# An antibody Fv against the flagellar secretion chaperone FliS

The starting design is an antibody Fv, a paired VH and VL, and modelling cannot say with confidence how it sits on its target. That target is FliS, a helical bacterial chaperone that binds flagellin before export. Every structure and outcome here is computed rather than measured, so read each effect on binding as a prediction.

The FliS sequence: MTYAARRPTGSYSVKSYSDIGLETQVMSATPERLITLLYAGARAAIAQARLHLEAGRIVERGQAIGKAIRIVDEGLKLGLNQNAGGEVAANLARLYDYITRTLLTANLKADKEQLDIADRLLADLSEAWQASVDHPAPAVPA

The starting Fv: VH: QVQLVQSGAEVKKPGSSVKVSCKASGGDFMFTATHWVRQAPGQGLEWIGRIYHPWITTNYNQKFKGRATITADKSTSTAYMELSSLRSEDTAVYYCARPTYEVPDGMQYWGQGTLVTVSS VL: QIQLTQSPSSLSASVGDRVTITCSASSSISEIYWYQQKPGKAPKAWIYYTSSLQSGVPSRFSGSGSGTDYTLTISSLQPEDFATYYCQQRYKGLVTFGGGTKVEIK

Numbering runs sequentially along each chain, following no antibody scheme. Binder residues are marked VH or VL. Each variant is built on and compared with the parent, meaning the best design so far.

## CDR-H2 and CDR-L3

Under VH Y52L, in CDR-H2, predicted affinity for FliS goes down. Leucine keeps the position hydrophobic but gives up tyrosine's flat ring and hydroxyl. Either could matter, but neither design has a reliable placement from which to read contacts. The starting design remains the parent.

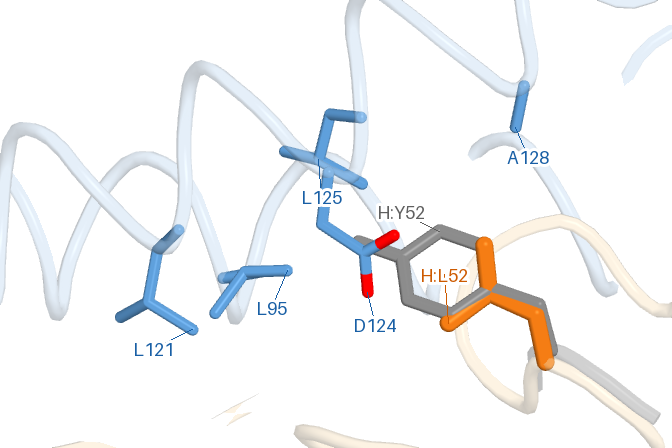
VH Y52L is shown with the old side chain in gray, the new one in orange, and FliS residues including Asp124, Leu125 and Ala128 in blue. Here and below, any dashes link polar atoms that lie close in one sampled model; the text counts only contacts that most of the models share.

For VH Y52L combined with VL R90H, computed binding is lower than the parent's. The added mutation, in CDR-L3, trades a long, positively charged side chain for a shorter, mostly neutral ring. The placement is again uncertain, and this comparison cannot tell us what the histidine does alone. Both mutations are dropped.

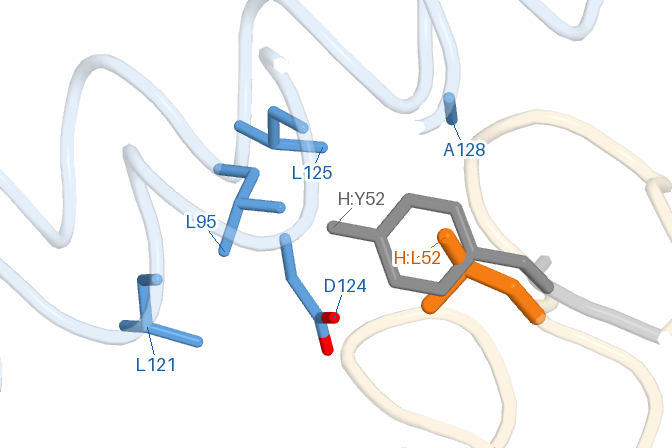
VH Y52L in the double variant is shown with FliS Leu95, Leu121, Asp124, Leu125 and Ala128.

Due to VL R90L, the modelled interaction is undermined. Here position 90 changes alone, losing both its charge and its side-chain hydrogen-bond donors. A reasonable inference is that the arginine serves a polar role, though there are no trustworthy contacts to check that against. The parent keeps VL Arg90.

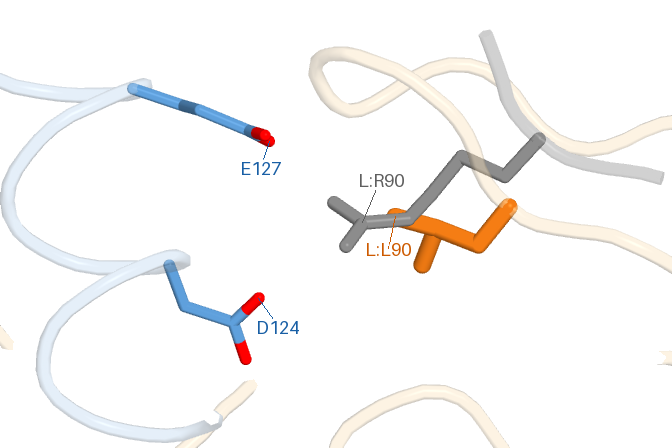
VL R90L is shown with FliS Asp124 and Glu127.

If VH W55D is introduced into CDR-H2, binding is predicted to weaken. A large aromatic side chain becomes a small, charged one that is costly to take out of water. That would suit a nonpolar site poorly, but without a dependable pose the explanation is tentative. The mutation is set aside.

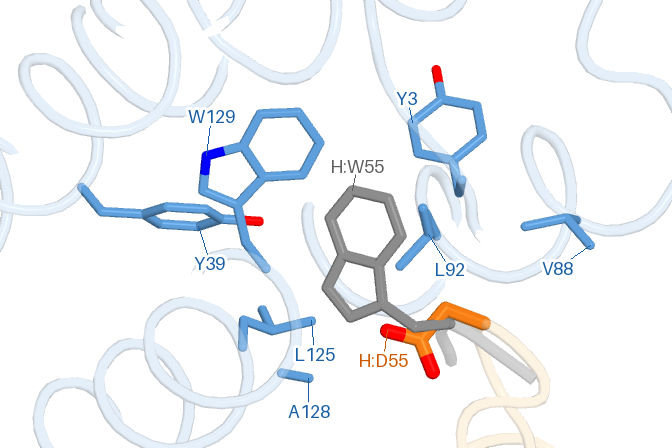
VH W55D is shown with FliS residues including Val88, Leu92, Leu125 and Trp129.

## CDR-H1 and the VL loops

If VH F31Y is made in CDR-H1, predicted binding is comparable to the parent's. The ring stays and gains a hydroxyl, which appears to be tolerated without adding anything. Neither design settles clearly on FliS, and the parent is unchanged.

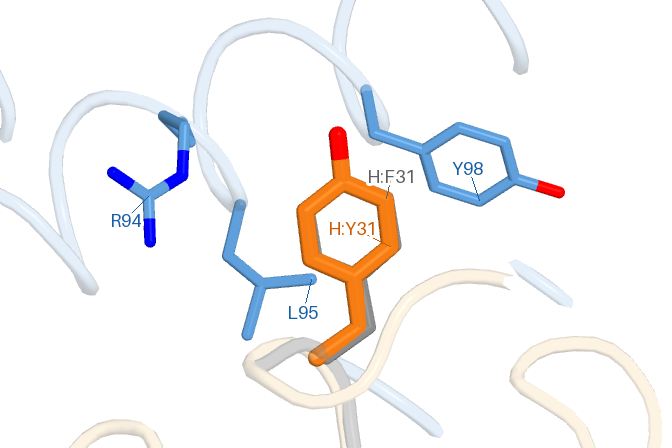
VH F31Y is shown with FliS Arg94, Leu95 and Tyr98.

Should VL Y49F be made, recognition of FliS is expected to continue largely unaltered. This is the reverse chemical change, removing a hydroxyl from a ring in CDR-L2. The hydroxyl seems dispensable in this background, although a neutral result in a poorly placed binder is weak evidence. VL Tyr49 stays.

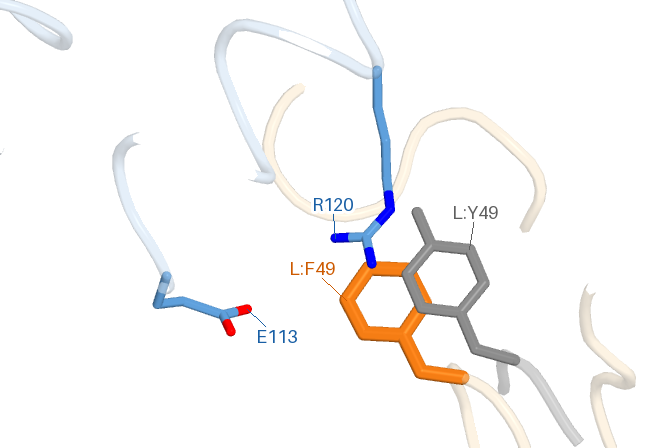
VL Y49F is shown with FliS Glu113 and Arg120.

Under VL G93R, in CDR-L3, computed affinity goes down. Glycine fits tight spaces and permits backbone angles that other residues resist, so arginine may crowd or reshape the loop. The models are too uncertain to distinguish these possibilities, and the glycine is retained.

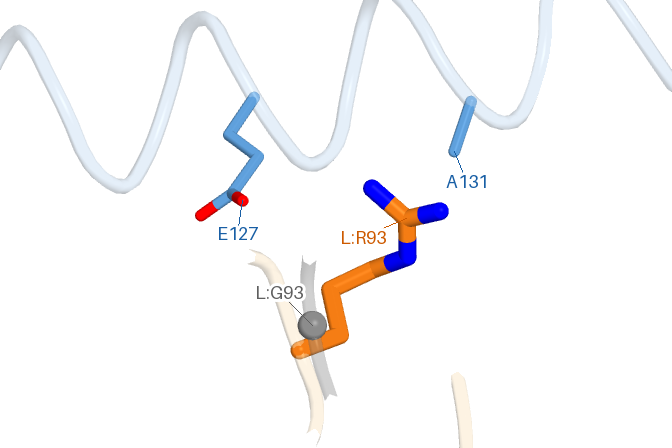
VL G93R is shown with FliS Glu127 and Ala131.

## The VH loops and CDR-L3 along the FliS helices

For VH W55M, predicted binding is far higher. Where the tryptophan design has no clear placement, this variant sits confidently against the FliS helices, with VH Met55 nestled among FliS Leu92, Leu125, Ala128 and Trp129. Methionine is nonpolar, unbranched and flexible. It plausibly adapts to a hydrophobic patch for which tryptophan is too bulky and aspartate too polar. This variant becomes the parent.

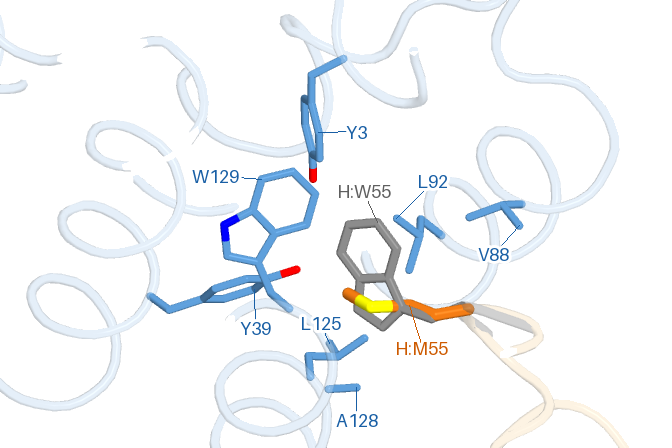
VH W55M is shown with FliS residues including Leu92, Leu125, Ala128 and Trp129.

Due to VH E102W and VL K92N together, the predicted interaction is undermined. In the parent, VH Glu102 in CDR-H3 rests against FliS Ile117, whereas the tryptophan only grazes FliS Arg120. VL Lys92 makes a backbone hydrogen bond to FliS Glu127, which dwindles to a glancing contact with asparagine. A bigger side chain does not guarantee more packing. Both positions lose something, so neither can take the blame alone, and the pair is dropped.

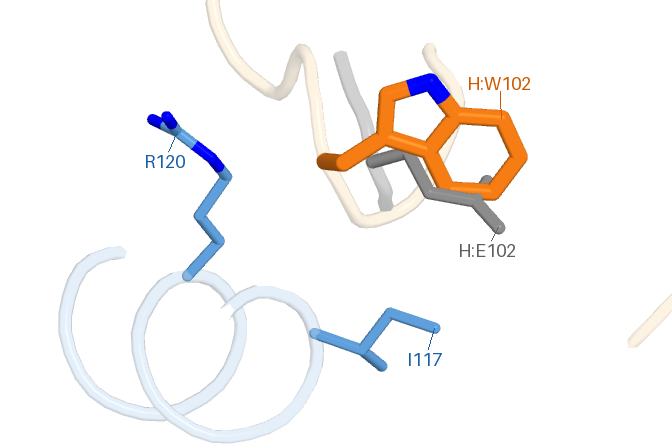
VH E102W is shown with FliS Ile117 and Arg120.

If VH M55I is introduced, binding is expected to weaken. Isoleucine still meets FliS Leu92 and Ala128 and picks up Val88, but it loses the Leu125 and Trp129 contacts that methionine makes. It is shorter and branches next to the backbone, so it probably cannot reach across the same patch. Shape appears to count here as well as hydrophobicity, and VH Met55 stays.

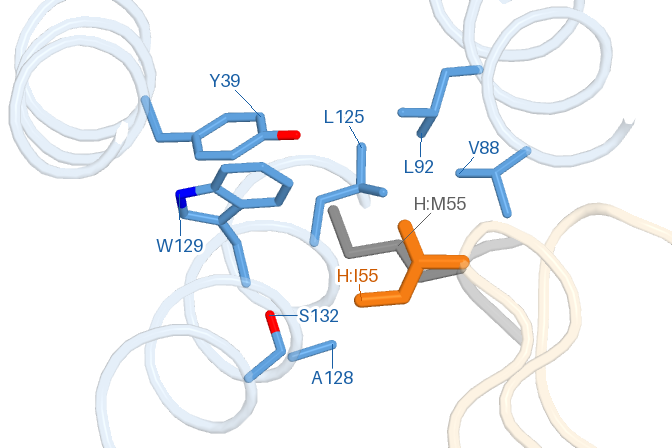
VH M55I is shown with FliS residues including Val88, Leu92, Leu125, Ala128 and Trp129.

If VH F31W and VL G93N are made together, modelled binding is poorer. VH Phe31 lies against FliS Leu95 and Tyr98, while the larger tryptophan keeps Leu95 and exchanges Tyr98 for Arg94. VL Gly93 hydrogen-bonds through its backbone to FliS Glu127, while asparagine simply leans on that residue. Together with VL G93R, this suggests that glycine helps position the loop, though the tryptophan's share of the loss is unknown. Neither mutation is kept.

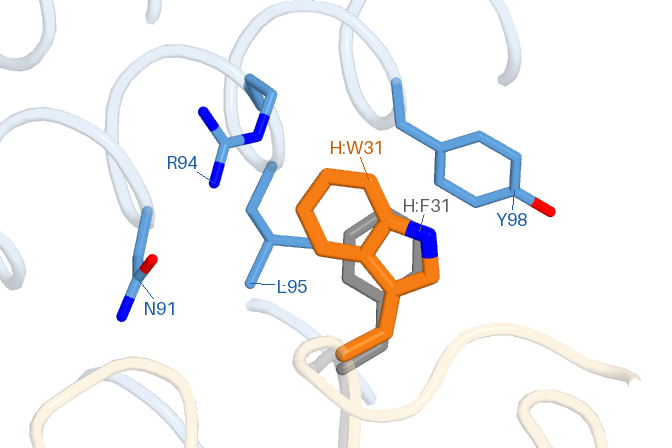
VH F31W is shown with FliS Asn91, Arg94, Leu95 and Tyr98.

Should VH P54L be made, recognition is predicted to deteriorate sharply. VH Pro54 sits against FliS Leu95 and forms a backbone hydrogen bond to FliS Asn91. With leucine, the Fv can no longer be placed reliably at all. Proline restricts the backbone, so it may hold CDR-H2 in the shape that presents neighbouring VH Met55 to its patch. The parent keeps its proline.

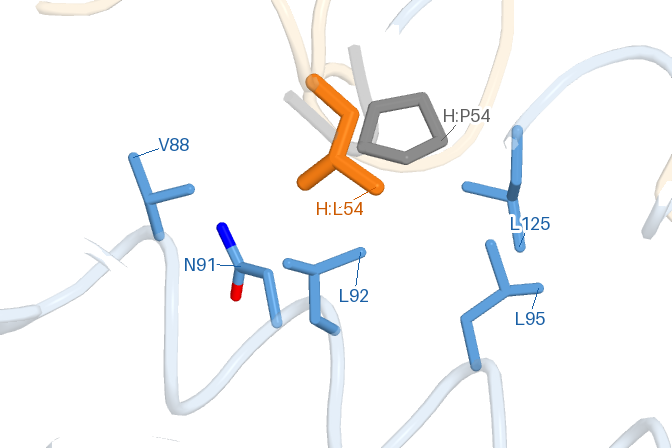
VH P54L is shown with FliS Val88, Asn91, Leu92, Leu95 and Leu125.

Under VH Y52N, predicted affinity goes down. The tyrosine covers FliS Asp124, Leu125 and Ala128. Asparagine keeps the Ala128 contact and hydrogen-bonds to Asp124, but lets go of Leu125.

The effects spread. VH Phe31 gains contact with FliS Leu121, VH Arg50 forms a salt bridge with FliS Asp124, and VH Thr57 hydrogen-bonds to the backbone of FliS Ala128. Meanwhile, VH His53 and Pro54 lose their backbone hydrogen bonds to FliS Asn91, and VH Ile56 leaves FliS Glu87. Since leucine also fares worse at position 52, the simplest inference is that tyrosine's broad ring supplies packing that the new polar bonds do not replace. The parent is unchanged.

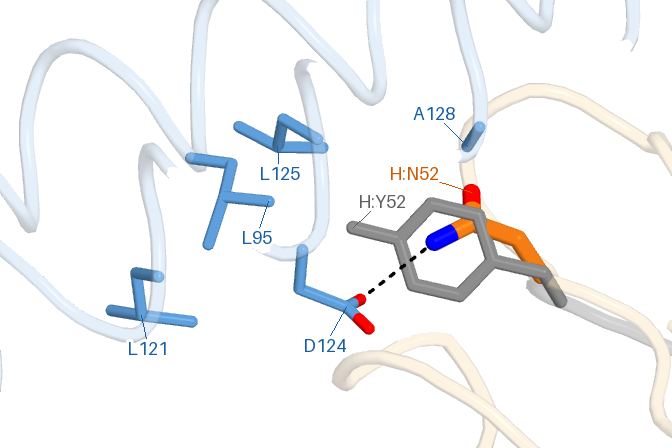
VH Y52N is shown with FliS Leu95, Leu121, Asp124, Leu125 and Ala128.

## CDR-H3, CDR-H1 and CDR-L2

For VH Y101L, in CDR-H3, computed binding is higher. The tyrosine contacts FliS Tyr98, and leucine preserves that contact while also reaching FliS Leu121. A compact aliphatic side chain seems to fit better between these nonpolar neighbours. Notice that the same substitution is unfavorable at VH position 52: its value depends on the surroundings. This variant becomes the parent, carrying VH W55M and Y101L.

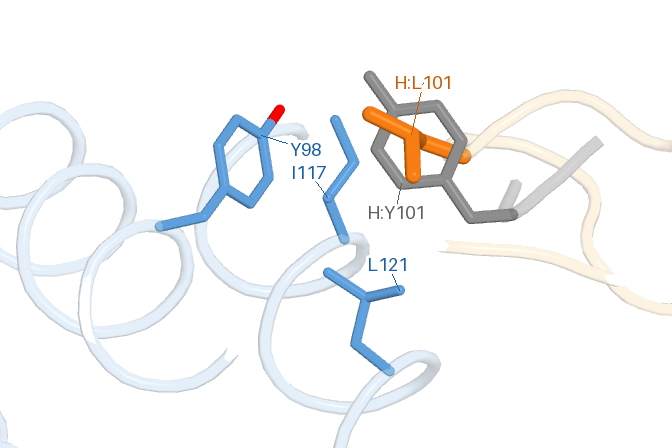
VH Y101L is shown with FliS Tyr98, Ile117 and Leu121.

Due to VH F31L and VL S52K together, the modelled interaction is reinforced. VH position 31 moves from FliS Leu95 and Tyr98 to Asn91 and Arg94. In CDR-L2, VL Ser52 has no consistent partner, whereas the longer, positively charged lysine lies against FliS Glu113 and forms a salt bridge with it.

Elsewhere, VH Arg50 gains a salt bridge with FliS Asp124, VH Glu102 hydrogen-bonds to FliS Tyr98, and framework residue VH Lys74 meets FliS Glu87 as VH Ile56 leaves it. The backbone hydrogen bonds from VH His53 and Pro54 to FliS Asn91 disappear, as they do with VH Y52N, so they seem not to be essential. The new charge pairs may explain the gain, but neither mutation is tested alone. Both are carried forward.

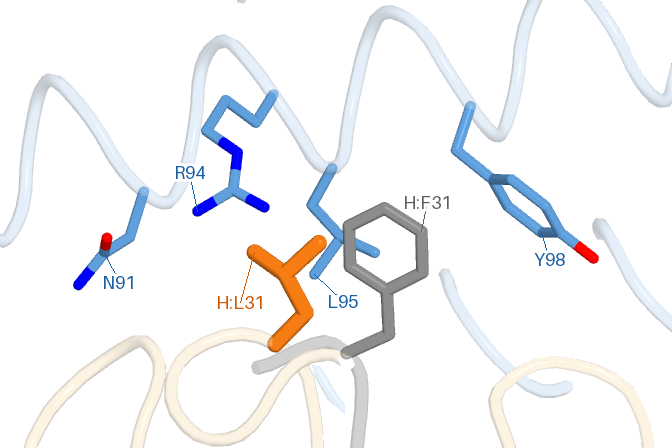
VH F31L is shown with FliS Asn91, Arg94, Leu95 and Tyr98.

## The whole interface

The best design of the series carries VH F31L, W55M and Y101L with VL S52K. It has a confidently modelled interface and is predicted to bind far better than the start.

Its sequence: VH: QVQLVQSGAEVKKPGSSVKVSCKASGGDFMLTATHWVRQAPGQGLEWIGRIYHPMITTNYNQKFKGRATITADKSTSTAYMELSSLRSEDTAVYYCARPTLEVPDGMQYWGQGTLVTVSS VL: QIQLTQSPSSLSASVGDRVTITCSASSSISEIYWYQQKPGKAPKAWIYYTSKLQSGVPSRFSGSGSGTDYTLTISSLQPEDFATYYCQQRYKGLVTFGGGTKVEIK

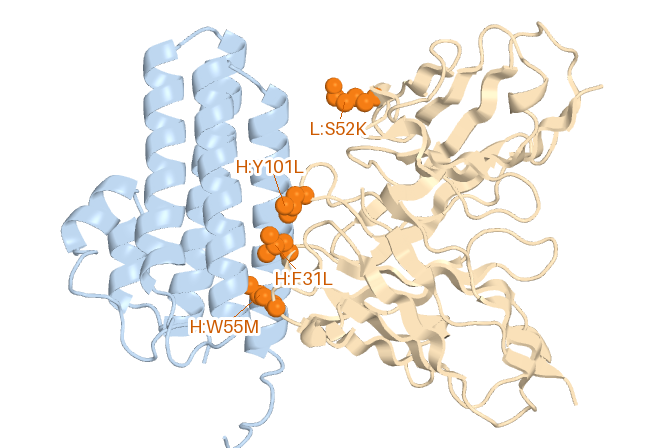
The whole complex shows FliS in pale blue and the Fv in pale orange, with side chains that differ from the start as orange spheres.

The predictions favor a hydrophobic core supplied by CDR-H2. That means flexible methionine at VH 55 against FliS Leu92, Leu125, Ala128 and Trp129, proline at VH 54 against FliS Leu95, and tyrosine at VH 52 across FliS Asp124, Leu125 and Ala128. Nearby, leucine is preferred at VH 101 beside FliS Tyr98, although its contact with FliS Leu121 does not persist in the best design. Leucine at VH 31 is supported only in combination with VL Lys52.

Around that core, the models favor complementary charges. VL Arg90 pairs with FliS Asp124 and Glu127, which plausibly explains the cost of replacing it, and the backbone of VL Gly93 also bonds to that glutamate. VH Arg50, VH Lys74 and VL Lys52 meet FliS Asp124, Glu87 and Glu113, respectively. VH Asp28 pairs with FliS Arg94, and VH Asp105 and VL Glu31 with FliS Arg120, though VH Asp105 also lies near the like charge of FliS Asp124. Most of these pairs are not tested individually.

The predictions argue against tryptophan, aspartate or isoleucine in place of VH Met55, against giving up VH Pro54 or the ring of VH Tyr52, and against removing the charge of VL Arg90 or adding a side chain at VL Gly93.